Scientist: The target is UPF0102 protein CC99x_009615 from Candidatus Berkiella cookevillensis: MNGNYDMFTKVNKDKPFFAKKQSSLSNTKQVGDLAEKVALDFLINKGLGLLHRQFRCAMGECDLIMKEGKVIVFVEVRYKQNTSFCTPEETIHRNKQRKLIRTAEFFLQRYPDSDCRMDVISISGKQPNFNIAWIPDAFGVE

The starting nanobody, numbered sequentially along its chain, is: DVQLVESGGGLVQPGGSLRLSCAASESDFGLFVMAWYRQGPGEQRELVAVIEGDGNTNYADSVKGRFTISRDNAKNMVYLLMSNLRPEDTAVYYCNRYDQKPWGQGTQVTVSS

Predicted complex (target, then binder):
Amino acid sequence: MNGNYDMFTKVNKDKPFFAKKQSSLSNTKQVGDLAEKVALDFLINKGLGLLHRQFRCAMGECDLIMKEGKVIVFVEVRYKQNTSFCTPEETIHRNKQRKLIRTAEFFLQRYPDSDCRMDVISISGKQPNFNIAWIPDAFGVE
Amino acid sequence: DVQLVESGGGLVQPGGSLRLSCAASESDFGLFVMAWYRQGPGEQRELVAVIEGDGNTNYADSVKGRFTISRDNAKNMVYLLMSNLRPEDTAVYYCNRYDQKPWGQGTQVTVSS
Repeated sequence: MNGNYDMFTKVNKDKPFFAKKQSSLSNTKQVGDLAEKVALDFLINKGLGLLHRQFRCAMGECDLIMKEGKVIVFVEVRYKQNTSFCTPEETIHRNKQRKLIRTAEFFLQRYPDSDCRMDVISISGKQPNFNIAWIPDAFGVE
Repeated sequence: DVQLVESGGGLVQPGGSLRLSCAASESDFGLFVMAWYRQGPGEQRELVAVIEGDGNTNYADSVKGRFTISRDNAKNMVYLLMSNLRPEDTAVYYCNRYDQKPWGQGTQVTVSS
């Protein structure tokens, strides 16, 4: 080991390369971009590789597309600043599930023999004290 | 197991150009976000450019307009075309999947007048 840990790479500390470099004043956009980076860093530390960020097509969008072994993992990132009712957030609504499934099908046209799954990363709290819930296989494509 | 081999470094004059190459051994290479990093003398490693499987790119501000990352998924290759080189571009350049370990030996680029 030689001190080349990725946690000491200045680039990861200073700038999110995948966020569009714009003068954004929106608190909601900044929070969403941060949540996506937190989710990405979390999944990379779990051993997944990054295939795509913010994939968009006519069928919908996917926040992160990752790979774990031979499985392509479509990730929905959710950030909750606060919820006063402890409503279980059951709740990737069926419409959103359907859109993500269609988006995954579109992406997979280029990789027809690949297994896939749908994961959710739910993030709450504030930097540096994020609470991260990773829900693998949160809903099925079958 | 992924092996990535960087090449194409060398000594070049300021204002010159150089193309770095990165050869990957894995058949699923075209799926991954790939990146070039660099580490100058006494400096931390920094991300220079990224390229997604579909060709979307992003660059560090210090190299925008001068460097171009590209890929050839049929050949499992990633390239970094460096133009208008400056002495501050002197570094060891590394290719890897985005934010993955371990790091290879890299390829040295030296820009000297």

Colleague: Every structure and binding outcome here comes from a prediction of the interface, not a measurement.

Scientist: What does L31N do in the binder's CDR1?

Colleague: L31 rests against target L51, K67 and Y111. The mutation is predicted to be tolerated, and the parent sequence stays. Asparagine keeps only Y111, adding a hydrogen bond that may offset the lost packing.

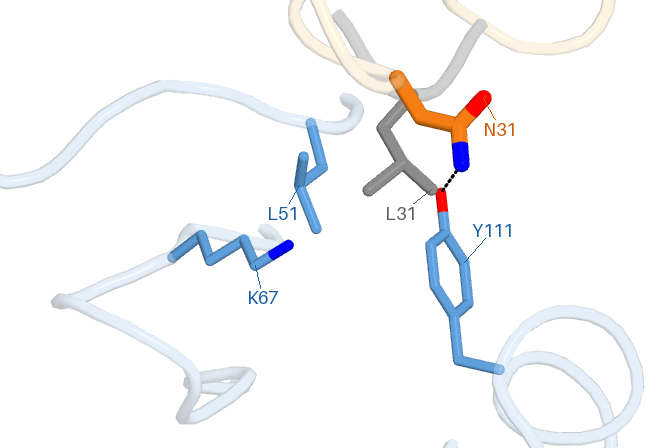
L31N beside target L51, K67 and Y111, with the old side chain gray, the new one orange and target residues blue. Throughout, dashed lines are the polar contacts of just the one model drawn; only those that persist from model to model count as bonds in the text.

Scientist: And L31E+Y98L?

Colleague: This also changes Y98 in CDR3, which touches target F18, L40, I44 and L50. The mutant is predicted to bind more weakly. Its placement is uncertain, so contacts cannot explain the loss, and neither mutation can be singled out.

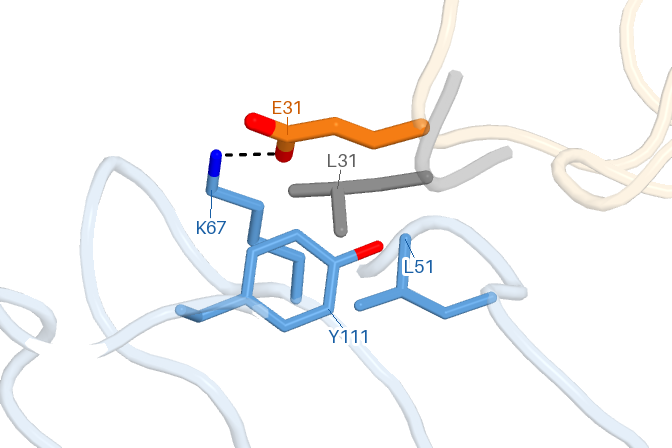
L31E with target L51, K67 and Y111.

Scientist: What about L31I?

Colleague: Swapping leucine for its isomer beside target L51, K67 and Y111 leaves predicted binding about the same. Isoleucine keeps those partners and reaches target I72, apparently without net benefit.

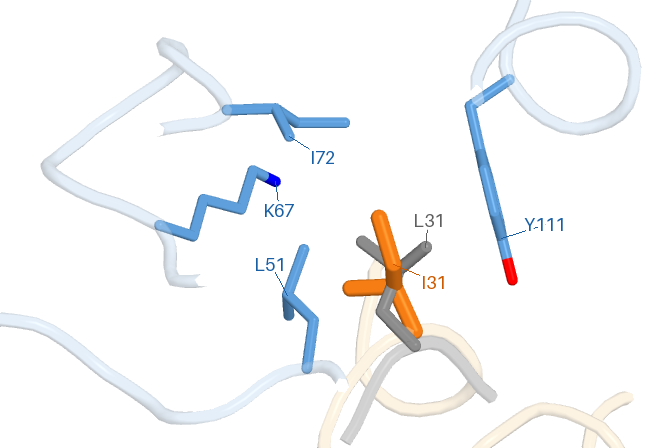
L31I among target L51, K67, I72 and Y111.

Scientist: How does L31V+Y98V fare?

Colleague: It shrinks the side chains facing the target's L51 and L40 patches, and is predicted to be damaging. V31 keeps leucine's partners, but V98 only grazes target F17 and I44, and binder D54 loses its hydrogen bond to target H52. Lost aromatic packing is a plausible cause, though neither mutation is isolated.

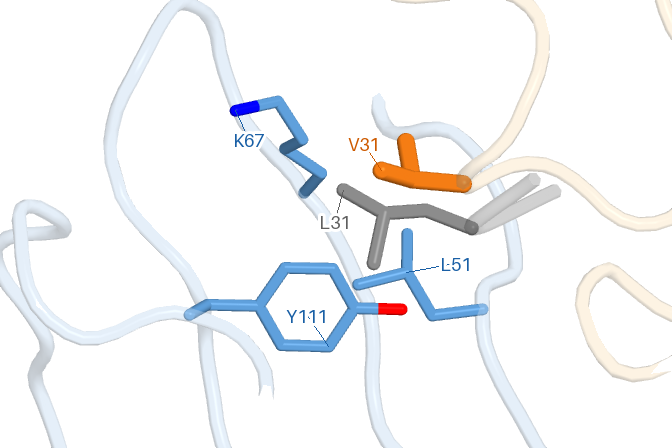
L31V with target L51, K67 and Y111.

Scientist: And Y98R alone?

Colleague: Arginine replaces the ring lying against target F18, L40, I44 and L50. This mutant is predicted to bind far more weakly. No reliable arrangement emerges, but a charge probably suits that hydrophobic patch poorly.

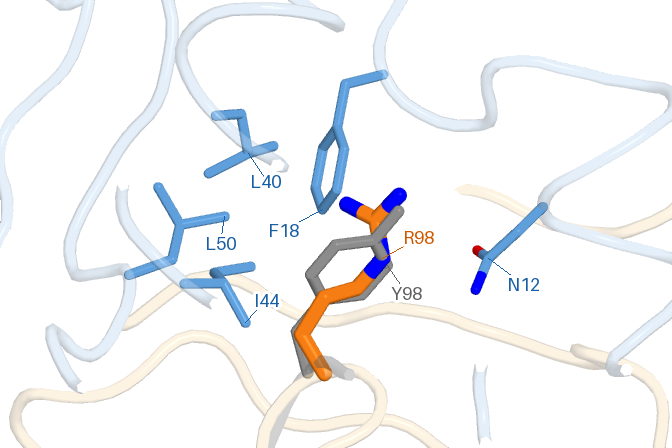
Y98R laid onto the parent's pose, with target N12, F18, L40, I44 and L50.

Scientist: What happens with D28F?

Colleague: D28 in CDR1 forms a salt bridge with target K67. Replacing it is predicted to be tolerated, without gain. Phenylalanine finds no lasting partner, suggesting the bridge is dispensable.

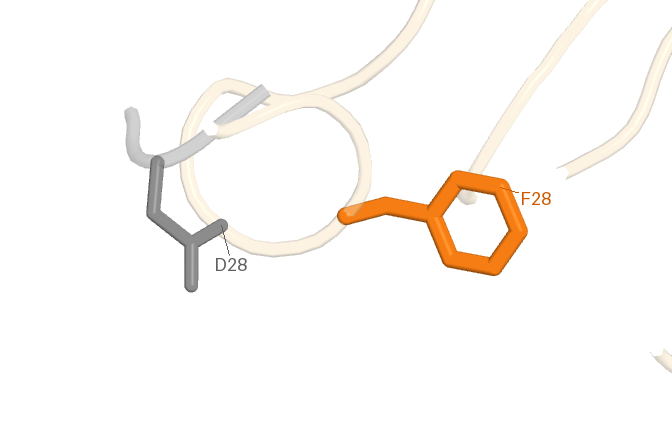
D28F, with the old binder laid onto the new pose and no target residue close enough to draw.

Scientist: What about K101W?

Colleague: K101 in CDR3 has no stable target contact. The prediction is essentially unchanged, and tryptophan does not engage the target either.

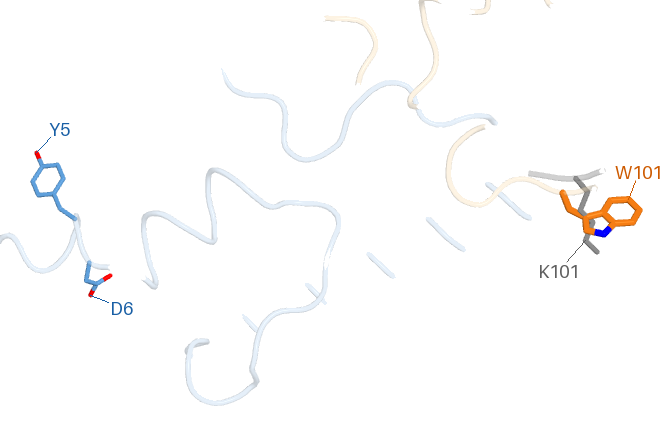
K101W with target Y5 and D6.

Scientist: And Y59F?

Colleague: Y59 in CDR2 just brushes target F17. Removing its hydroxyl is predicted to be neutral. F59 makes no persistent contact, so there was probably little to lose.

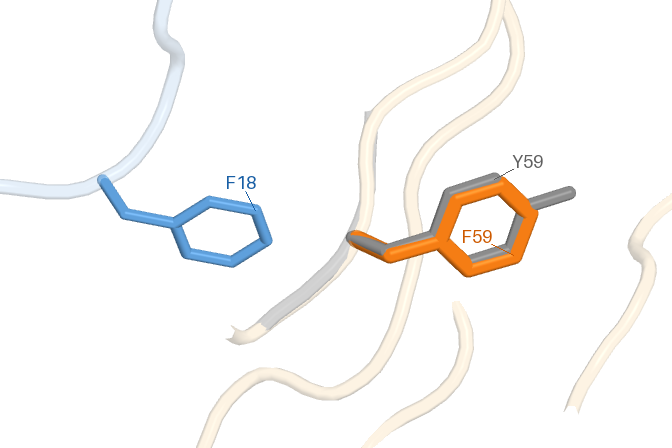
Y59F near target F18, with the old binder laid onto the new pose.

Scientist: What does G30I do?

Colleague: G30 sits in CDR1 without a regular target partner. Weaker binding is predicted. Isoleucine has no partner either, so contacts don't explain it; the loop may need glycine's backbone freedom.

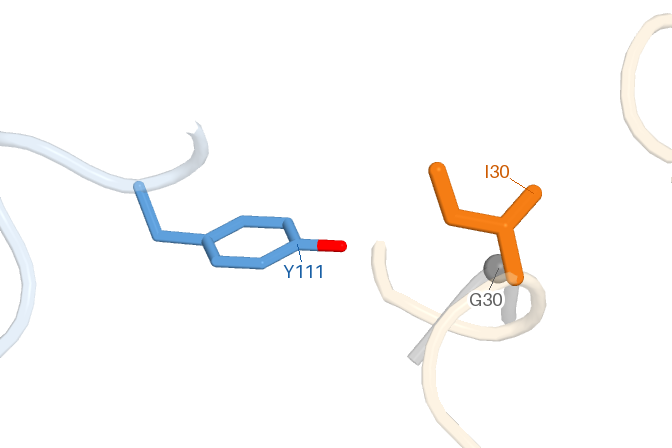
G30I near target Y111.

Scientist: How about K101Y?

Colleague: This replaces the same unengaged CDR3 lysine, and is predicted to be severely damaging. The binder cannot be placed reliably. Since tryptophan is tolerated, bulk alone is no explanation, and the cause remains unclear.

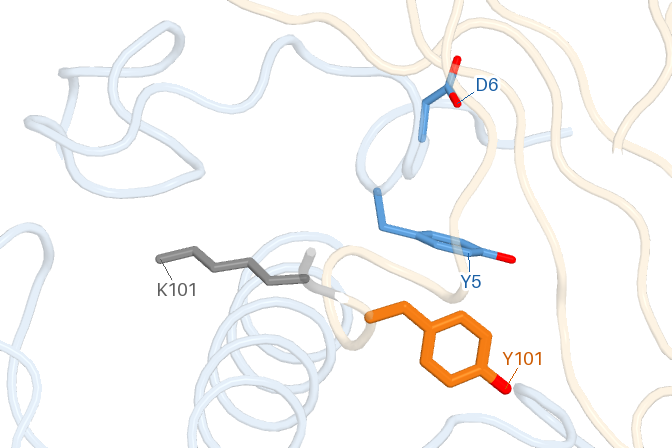
K101Y with target Y5 and D6.

Scientist: And L31M?

Colleague: The parent sequence is still the starting one, with leucine against target L51, K67 and Y111. The mutant is predicted to bind more tightly and becomes the parent sequence. Methionine keeps those contacts and adds target I72. Isoleucine reaches I72 too, so the advantage may lie in how a flexible, unbranched chain fits.

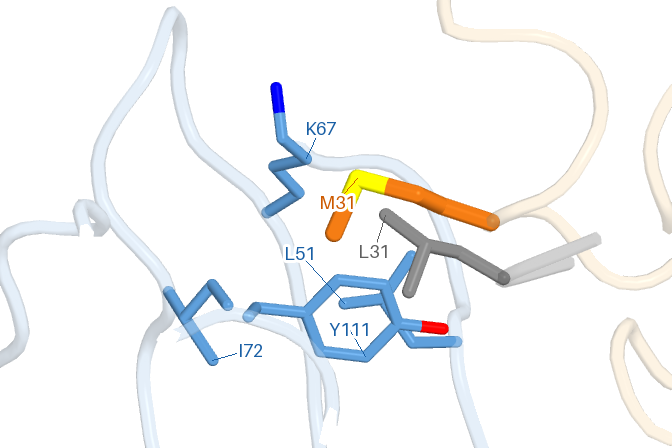
L31M among target L51, K67, I72 and Y111.

Scientist: What does R97G do on that background?

Colleague: R97 in CDR3 only skims target G49. The mutation is predicted to be advantageous and is carried forward. The binder shifts, and G97's backbone hydrogen-bonds to target K15. Binder N96 also meets K15, while binder L47 and Y98 engage target P16. Binder D99 leaves the like-charged target D41, though binder Q100 loses a hydrogen bond to target L48. Removing a bulky, positive side chain probably lets the target's K15 loop approach.

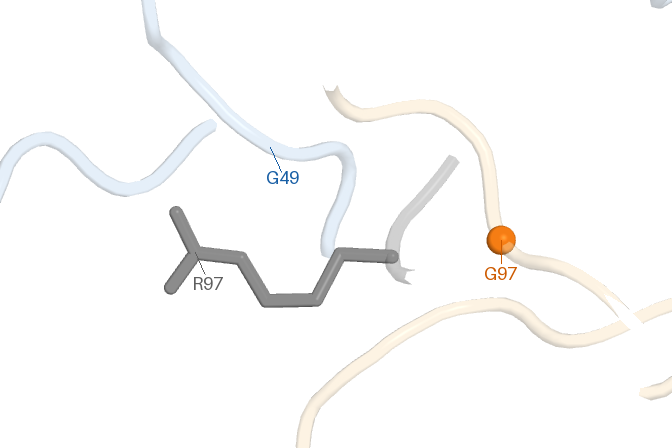
R97G near target G49.

Scientist: What about F32M+D99E?

Colleague: F32 in CDR1 lies against target G49, L51 and K67, and D99's backbone in CDR3 now hydrogen-bonds to target K15. Much weaker binding is predicted, so the pair is dropped. M32 retains only G49, E99 sits near the like-charged target D41, and several contacts with target K15, P16 and F17 disappear. Lost packing and repulsion could both contribute.

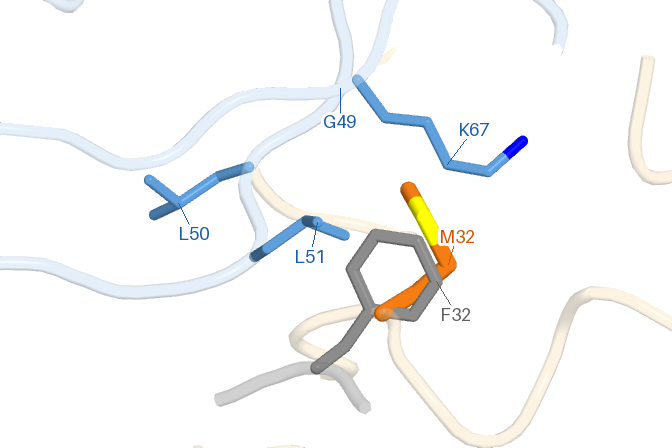
F32M with target G49, L50, L51 and K67.

Scientist: And G97S?

Colleague: This adds a small side chain where the binder's backbone bonds to target K15. It is predicted to be strongly damaging. Serine loses that bond, and binder N96 and Y98 no longer pack against K15. With both serine and arginine disfavored, this arrangement seems to need glycine's minimal size or backbone angles, beyond simply removing a charge.

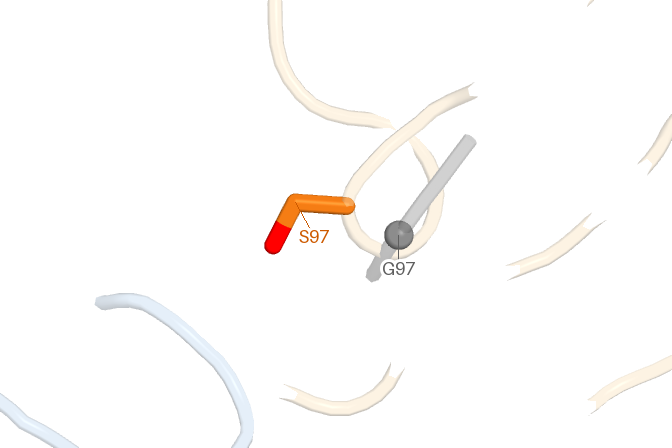
G97S, with no target residue close enough to draw.

Scientist: How does V33L+D54L fare?

Colleague: V33 in CDR1 touches target F17, L50 and L51 and shares a backbone hydrogen bond with L50. D54 in CDR2 hydrogen-bonds to target H52. The pair is predicted to bind more tightly and is kept. L33 retains only L50, including the backbone bond, while L54 trades H52 for target F107, R110 and Y111. Binder Y98 also regains target L40. Leucine against aromatic rings and arginine's aliphatic stem may explain the gain, but the mutations' effects cannot be separated.

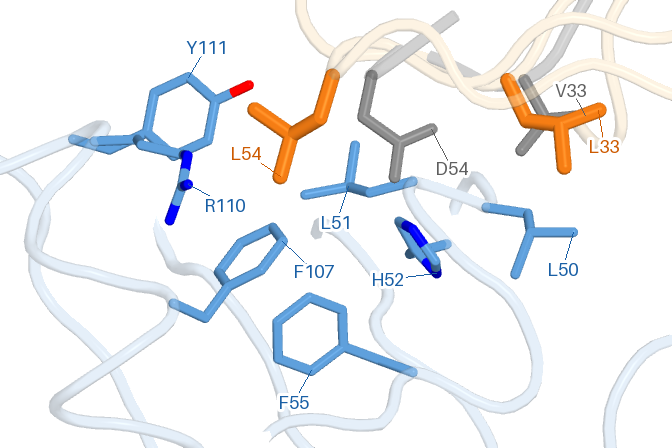
V33L+D54L with target L50, L51, H52, F55, F107, R110 and Y111.

Scientist: Which design is best overall?

Colleague: L31M+V33L+D54L+R97G is predicted to bind far more tightly than the start, with a confidently modelled interface: DVQLVESGGGLVQPGGSLRLSCAASESDFGMFLMAWYRQGPGEQRELVAVIEGLGNTNYADSVKGRFTISRDNAKNMVYLLMSNLRPEDTAVYYCNGYDQKPWGQGTQVTVSS

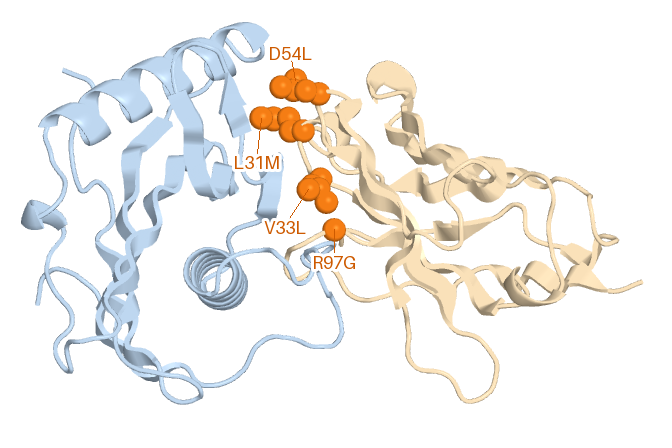
The final complex, with the target pale blue, the binder pale orange and side chains that differ from the start as orange spheres.

Scientist: What does this target want from a binder?

Colleague: The predictions favor hydrophobic packing around target L50 and L51, supported by backbone hydrogen bonds to L50. On the binder, that means methionine at 31, tyrosine at 98 and probably phenylalanine at 32. Leucines at 33 and 54 are favored together, with 54 reaching the target's F107 patch. Glycine at 97 appears to admit target K15, while binder L47, V50, N58 and A60 cover nearby target F18.

The predictions disfavor arginine at 98, even serine at 97, isoleucine at 30 and, for unclear reasons, tyrosine at 101. With evidence only from paired mutations, they also caution against smaller aliphatic residues at 98, losing the ring at 32, and glutamate at 99 near target D41.